Biochemist: The target is a DUF6265 domain-containing protein from Sphingomonadales, possibly just one domain of it.

Its sequence is: MRRFLVAAAALASAPAAAADFAWMSGCWQQTREDRWTEECWTVPRAGQLMGSGRSGDASGVRSFEFMRIAPGEDGVPVFWGAPGGSPAVPFRQVSTGAREVVFENPVHDFPTRVRYWRDGETLNAEISGREGTKSMSWRFVRM

The starting nanobody is: EVQLVESGGGLVQAGGSLRLSCVASGIDIDDYPMAWYRQPPGNERDWVATIFEDDTFYADSVKGRFTVSRDNAKNTLYLQMNSLEPEDTATYYCWDMFNRIWGQGTLVTVSS

Structure prediction before any mutation:
Amino acid sequence: MRRFLVAAAALASAPAAAADFAWMSGCWQQTREDRWTEECWTVPRAGQLMGSGRSGDASGVRSFEFMRIAPGEDGVPVFWGAPGGSPAVPFRQVSTGAREVVFENPVHDFPTRVRYWRDGETLNAEISGREGTKSMSWRFVRM
Amino acid sequence: EVQLVESGGGLVQAGGSLRLSCVASGIDIDDYPMAWYRQPPGNERDWVATIFEDDTFYADSVKGRFTVSRDNAKNTLYLQMNSLEPEDTATYYCWDMFNRIWGQGTLVTVSS
């Protein structure tokens, strides 16, 4: 008697490719009216990505930011943001998906969350307060 | 074009007060998180306060002494600074968090 194995298609999430944020790599731009915002991210190496942001308008560059994603001491990824060269603020990964990541710093006043995800060909970034309240987002297209 | 122009800085003795203004054009400040940062001489630019909708947030070093507010009719962000200390000496910058744009800064010097 042959037993039929019903293979449940495991739509198991791929094991969290924690440290593999290659889906963020590249240079990305949003344009709104006469304003532009850019973020560029390196390919990952050993779970580290270097990021840079710029913004401006027709008159030129108006701001910059340095960013980094790297494993923390326990191996969990940390996002660091440093607008205008300010001291970097760490946000620890709290969730991840195939092309999505959420970082949090619950002791920071605002923002307390930073989220990145791909939607089709776009890269989306969002900052928010606790539990995703008071959010705002950027929708970037590849440059 | 978006412009953020700070004013109201100056020399003040310790214990004194100042009110800084940041006048915006090209945007409406009531729709965006707006912040004050400060850069002490020879140091990095540090966060001071943020206002977004009805909420205000403050760095621990300024809580109880500084108040961020806005006047939407004048499209102006304010920072009321009371009980000033020499450690508050810095150039103060207005920051539009969504459009990622700095103002030019206004210098505050607090003498002992």

Where does it sit?

Structural biologist: Against several strands and their neighboring loops, a surface mixing charged and hydrophobic side chains. All structures and binding effects here are computed, not measured. Numbering runs sequentially along each chain, without an antibody scheme.

Biochemist: Each round edits the best nanobody so far, the parent. What about isoleucine 27 to serine, in CDR1?

Structural biologist: Ile27 only grazes target Arg35. The variant scores level with the parent, which stays. Serine makes no lasting contact, so there is probably little to lose here.

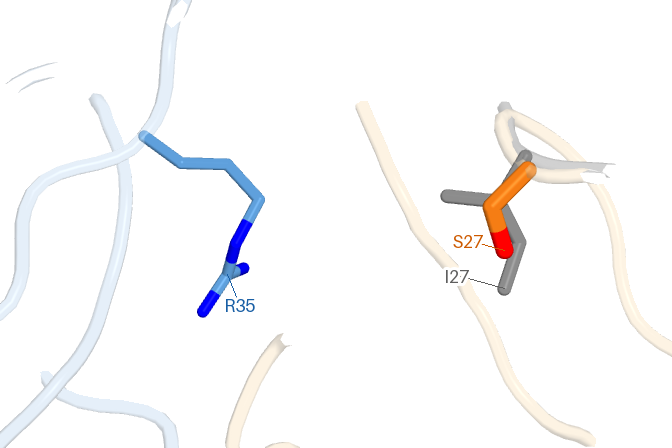
Isoleucine 27 to serine near target Arg35, with the old side chain gray, the new one orange and the target blue. Here and below, any dashes link polar atoms that lie close in one sampled model; some don't hold up in repeat predictions, and the text doesn't count them.

Biochemist: And isoleucine 101 to valine, in CDR3?

Structural biologist: Ile101 rests against target Arg62. The edit ranks about the same and is not kept. Valine preserves that contact, suggesting the extra carbon is dispensable.

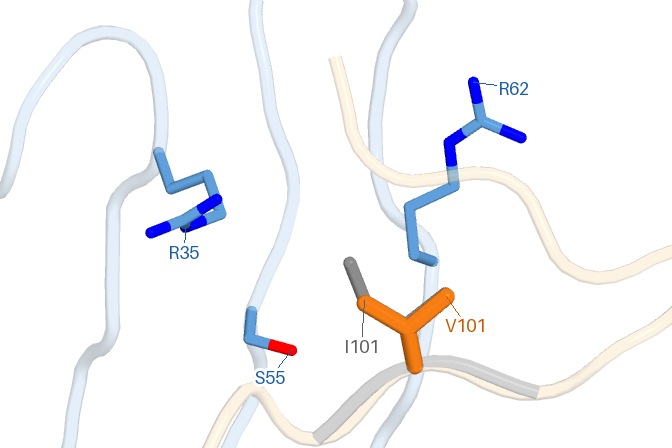
Isoleucine 101 to valine, with target Arg35, Ser55 and Arg62.

Biochemist: What about isoleucine 27 to leucine, phenylalanine 52 to methionine, glutamate 53 to tryptophan and isoleucine 101 to leucine together?

Structural biologist: The isoleucines sit as described. In CDR2, Phe52 touches target Phe110 and Lys134, and Glu53 forms a salt bridge with that lysine. The combination ranks far worse and is dropped. It cannot be placed reliably on the target. Losing the ring and charge may matter, but no edit is isolated.

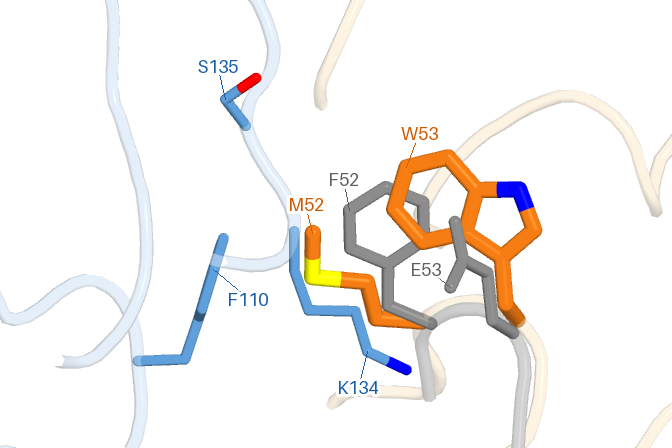
Phenylalanine 52 to methionine and glutamate 53 to tryptophan, with target Phe110, Lys134 and Ser135.

Biochemist: Phenylalanine 98 to leucine, in CDR3?

Structural biologist: Phe98 lies against target Arg32, Met136 and Trp138, with a backbone hydrogen bond to Trp138. Leucine is predicted to improve binding and enters the parent. It gives up packing against Trp138 but keeps the rest. In the binder's framework, Tyr37 now meets target Pro83, and Arg45 makes backbone hydrogen bonds with target Gly85 and Ser86. A few other contacts fade, so the smaller side chain may let the nanobody settle differently.

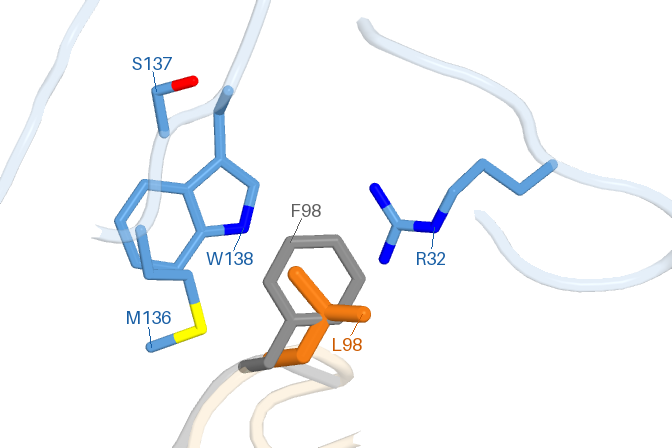
Phenylalanine 98 to leucine, with target Arg32, Met136 and Trp138.

Biochemist: Next door, methionine 97 to phenylalanine?

Structural biologist: Met97 touches target Phe110. The score is essentially unchanged, and methionine stays. The ring also reaches target Ile127 and Met136, but that added contact brings no evident benefit.

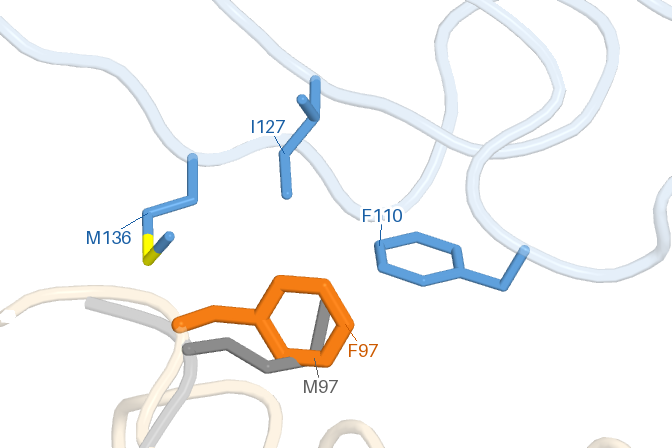
Methionine 97 to phenylalanine, with target Phe110, Ile127 and Met136.

Biochemist: How about leucine 98 to valine?

Structural biologist: Leu98's side chain meets target Arg32 and Met136. Valine scores far below the parent. It touches target Met136 and Trp138 but loses Arg32, and binder Arg45 loses its bonds to the target loop. A short side chain branching beside the backbone may fit poorly here.

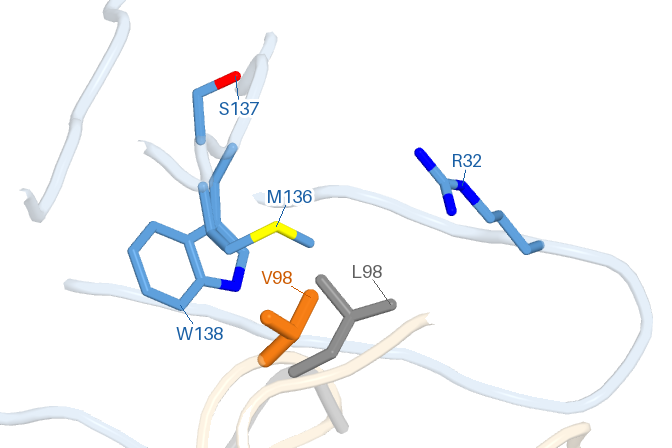
Leucine 98 to valine, with target Arg32, Met136 and Trp138.

Biochemist: And methionine 97 to tyrosine?

Structural biologist: Met97 still leans on target Phe110. This variant is expected to be a stronger binder and becomes the parent. Tyrosine contacts target Phe110 and Ile127. Since phenylalanine makes no difference, the hydroxyl probably matters, though the contacts do not show how.

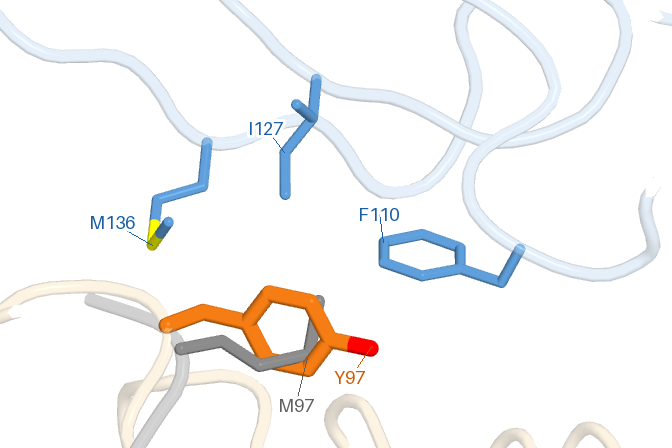
Methionine 97 to tyrosine, with target Phe110, Ile127 and Met136.

Biochemist: What does phenylalanine 57 to tyrosine do, in CDR2?

Structural biologist: Phe57 lies against target Asp109 and Phe110. The two designs rank alike, so the parent stands. Tyrosine keeps both contacts, its hydroxyl apparently just tolerated.

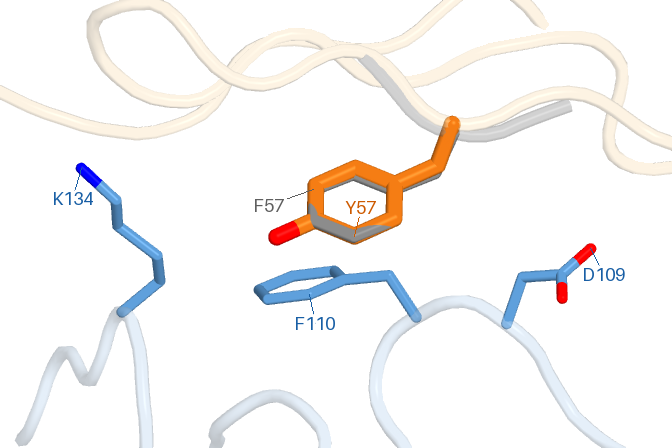
Phenylalanine 57 to tyrosine, with target Asp109, Phe110 and Lys134.

Biochemist: And phenylalanine 57 to threonine?

Structural biologist: That replaces the same ring on target Asp109 and Phe110, and is far inferior by the score. Threonine hydrogen bonds to Asp109 but loses Phe110, as does binder Thr50. A new polar bond seems a poor trade for aromatic packing.

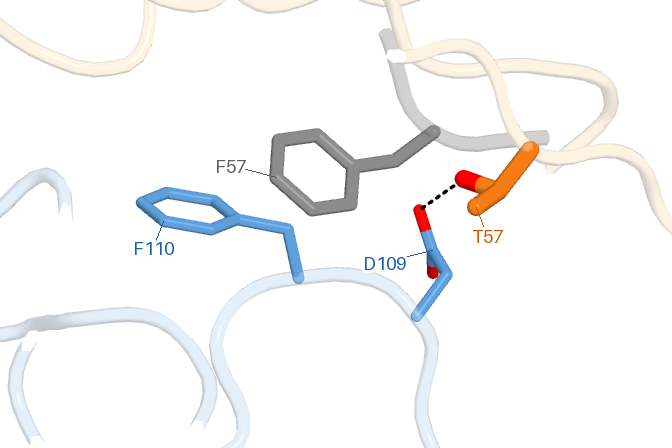
Phenylalanine 57 to threonine, with target Asp109 and Phe110.

Biochemist: Leucine 98 to glutamine?

Structural biologist: Leu98 contacts target Arg32 and Met136, and bonds through the backbone to Trp138. Glutamine scores about even, so leucine remains. The Met136 contact and backbone bond survive. Like leucine, glutamine is medium-sized and branches farther out than valine, so shape may count more than hydrophobicity.

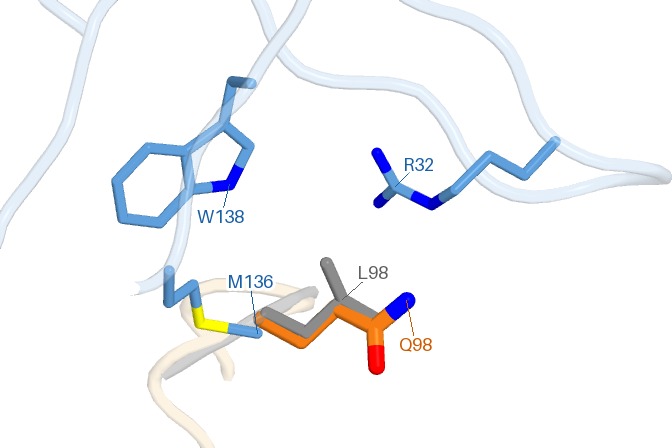
Leucine 98 to glutamine, with target Arg32, Met136 and Trp138.

Biochemist: What of a round combining tyrosine 58 to arginine, tyrosine 97 to phenylalanine, arginine 100 to methionine and isoleucine 101 to methionine?

Structural biologist: Tyr58 has a backbone hydrogen bond to target Asp109, Tyr97 touches target Phe110 and Ile127, and Ile101 meets target Arg62. Arg100 lies along target Thr37 and Trp138 and forms a salt bridge with Glu39. The set ranks far worse. Positions 97 and 101 keep their partners, but Arg58 only brushes its own, and Met100 loses that packing and bridge. The lost charge pair is a plausible cause, though the edits cannot be separated.

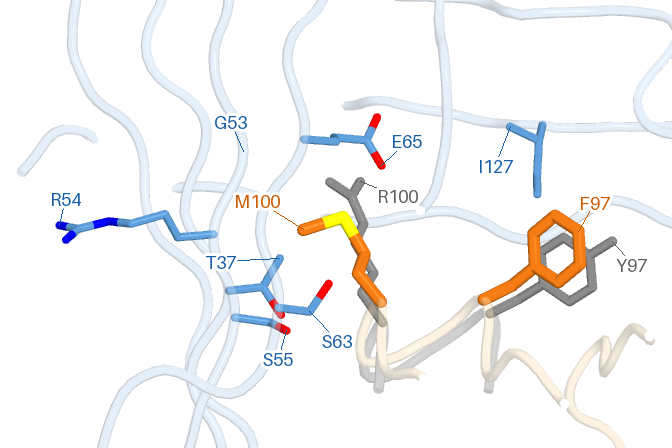
Arginine 100 to methionine and tyrosine 97 to phenylalanine, with target Thr37, Ser55, Ser63 and Ile127.

Biochemist: And glycine 26 to alanine, phenylalanine 52 to tyrosine, tyrosine 58 to histidine and arginine 100 to isoleucine?

Structural biologist: Gly26 skims target Arg35, Phe52 contacts target Phe110, Lys134, Ser135 and Met136, and binder Tyr58 and Arg100 sit as before. Together these edits are predicted to impair binding severely. No dependable placement emerges, so blaming the missing arginine is conjecture.

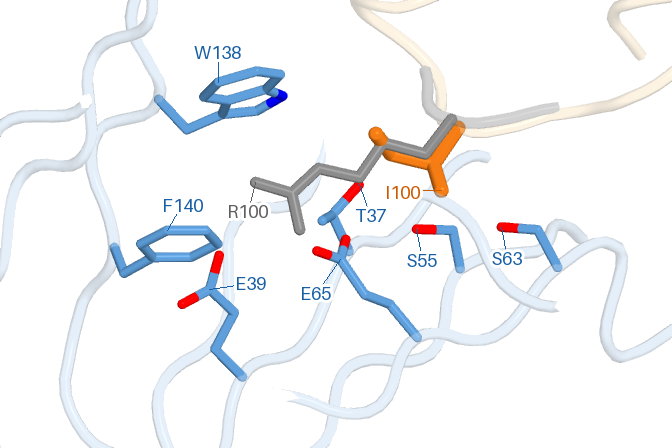
Arginine 100 to isoleucine, laid onto the parent's pose, with target Thr37, Glu39 and Trp138.

Biochemist: Proline 33 to leucine, in CDR1?

Structural biologist: Pro33 touches target Met136. Leucine scores below the parent. It adds target Phe110 and Ile127, but binder Thr50 loses target Phe110 and binder Phe52 loses target Met136. The extra bulk may crowd its neighbors.

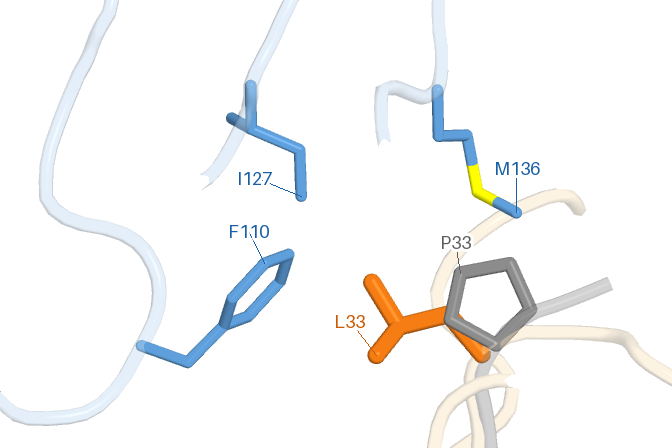
Proline 33 to leucine, with target Phe110, Ile127 and Met136.

Biochemist: How does asparagine 99 to phenylalanine fare, in CDR3?

Structural biologist: Asn99 rests on target Arg35 and hydrogen bonds to it. The variant is expected to be a weaker binder. Phenylalanine still touches Arg35 and gains a backbone bond to target Ser55, but the original hydrogen bond disappears, as do framework contacts with target Pro83, Gly85 and Ser86. A small polar residue probably suits this spot better.

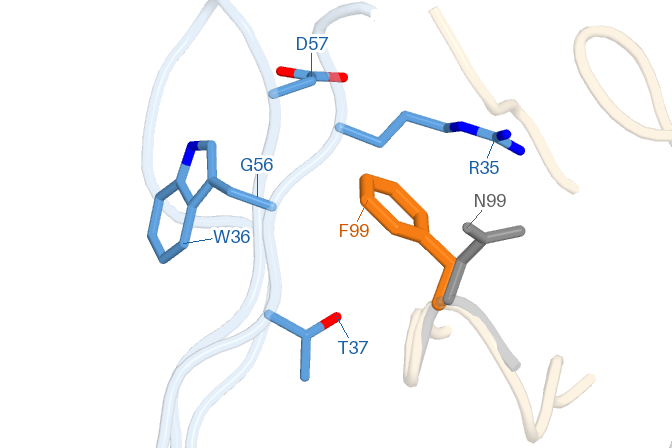
Asparagine 99 to phenylalanine, with target Arg35, Thr37 and Asp57.

Biochemist: What about phenylalanine 52 to methionine alone?

Structural biologist: Phe52 spans target Phe110 and Lys134 through Met136. The edit ranks far worse. Methionine retains only Phe110, suggesting that a flexible chain cannot cover the surface a flat ring does.

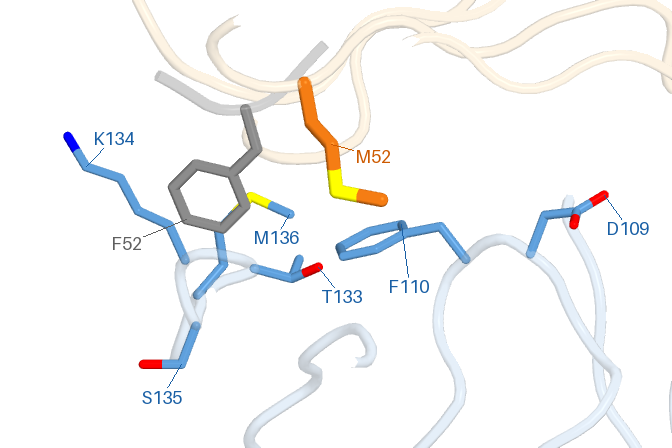
Phenylalanine 52 to methionine, with target Phe110, Lys134, Ser135 and Met136.

Biochemist: Phenylalanine 57 to lysine?

Structural biologist: Phe57 still covers target Asp109 and Phe110. Lysine scores far below the parent, with no trustworthy structure to inspect. It could in principle pair with the aspartate, but losing the ring probably outweighs that.

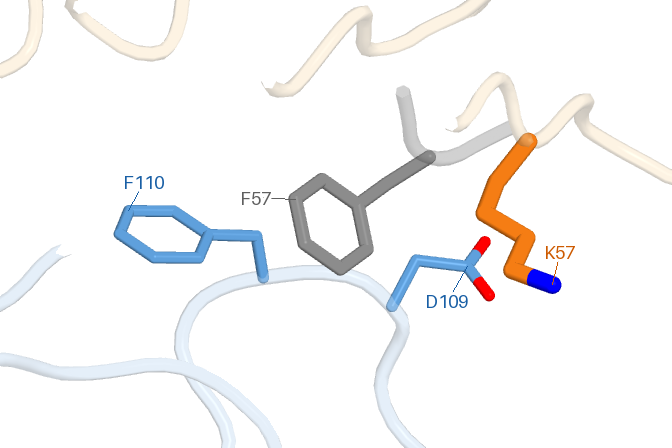
Phenylalanine 57 to lysine, with target Asp109 and Phe110.

Biochemist: And aspartate 30 to serine, tyrosine 32 to methionine, proline 33 to alanine and phenylalanine 57 to tyrosine?

Structural biologist: Asp30 and Tyr32, in CDR1, have no persistent target contact. Pro33 touches target Met136, and Phe57 meets target Asp109 and Phe110. The combination is superior by the score and becomes the parent. Ser30 and Met32 remain unengaged, Ala33 just grazes target Phe110 and Met136, and Tyr57 keeps the ring's contacts. Binder Leu98 gains packing against target Trp138. Tyrosine 57 alone is neutral, so the CDR1 edits may contribute, but no single edit can take the credit.

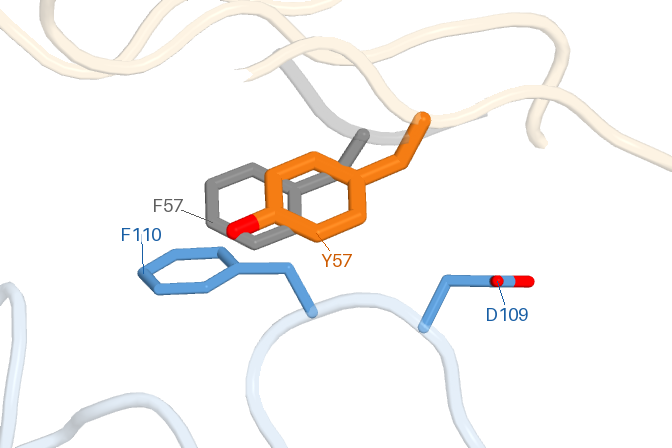
Phenylalanine 57 to tyrosine, with target Asp109 and Phe110.

Biochemist: Which design is best overall?

Structural biologist: That one, which ranks far better than the start. It carries Ser30, Met32, Ala33, Tyr57, Tyr97 and Leu98, and its interface is confidently predicted.

Its sequence is: EVQLVESGGGLVQAGGSLRLSCVASGIDISDMAMAWYRQPPGNERDWVATIFEDDTYYADSVKGRFTVSRDNAKNTLYLQMNSLEPEDTATYYCWDYLNRIWGQGTLVTVSS

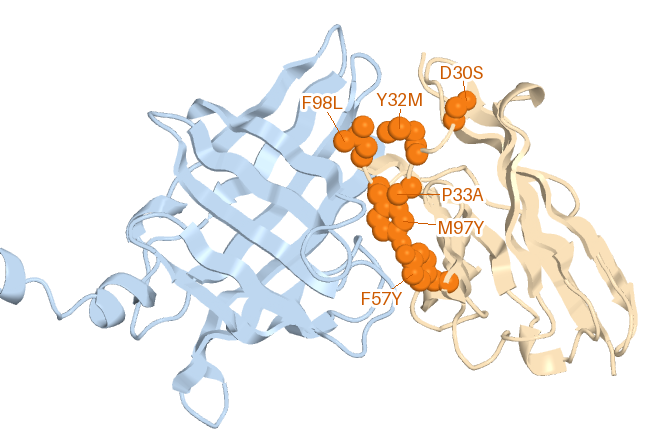
The final complex, with the target pale blue, the binder pale orange and side chains that differ from the start as orange spheres.

Biochemist: So what does this target want from a binder?

Structural biologist: The predictions favor aromatic rings around target Phe110: phenylalanine at binder position 52, phenylalanine or tyrosine at 57, and tyrosine at 97. At 98 they favor leucine or glutamine against target Met136, and at 99 asparagine bonding to target Arg35. The best design also keeps salt bridges from Arg100 to target Glu39 and from Glu53 and Asp55 to target Lys134, plus framework contacts along the target loop from Pro83 to Pro87, though none is tested alone. The predictions disfavor removing the ring at 52 or 57, valine at 98, and added bulk at 33 or 99, even where that bulk makes new contacts.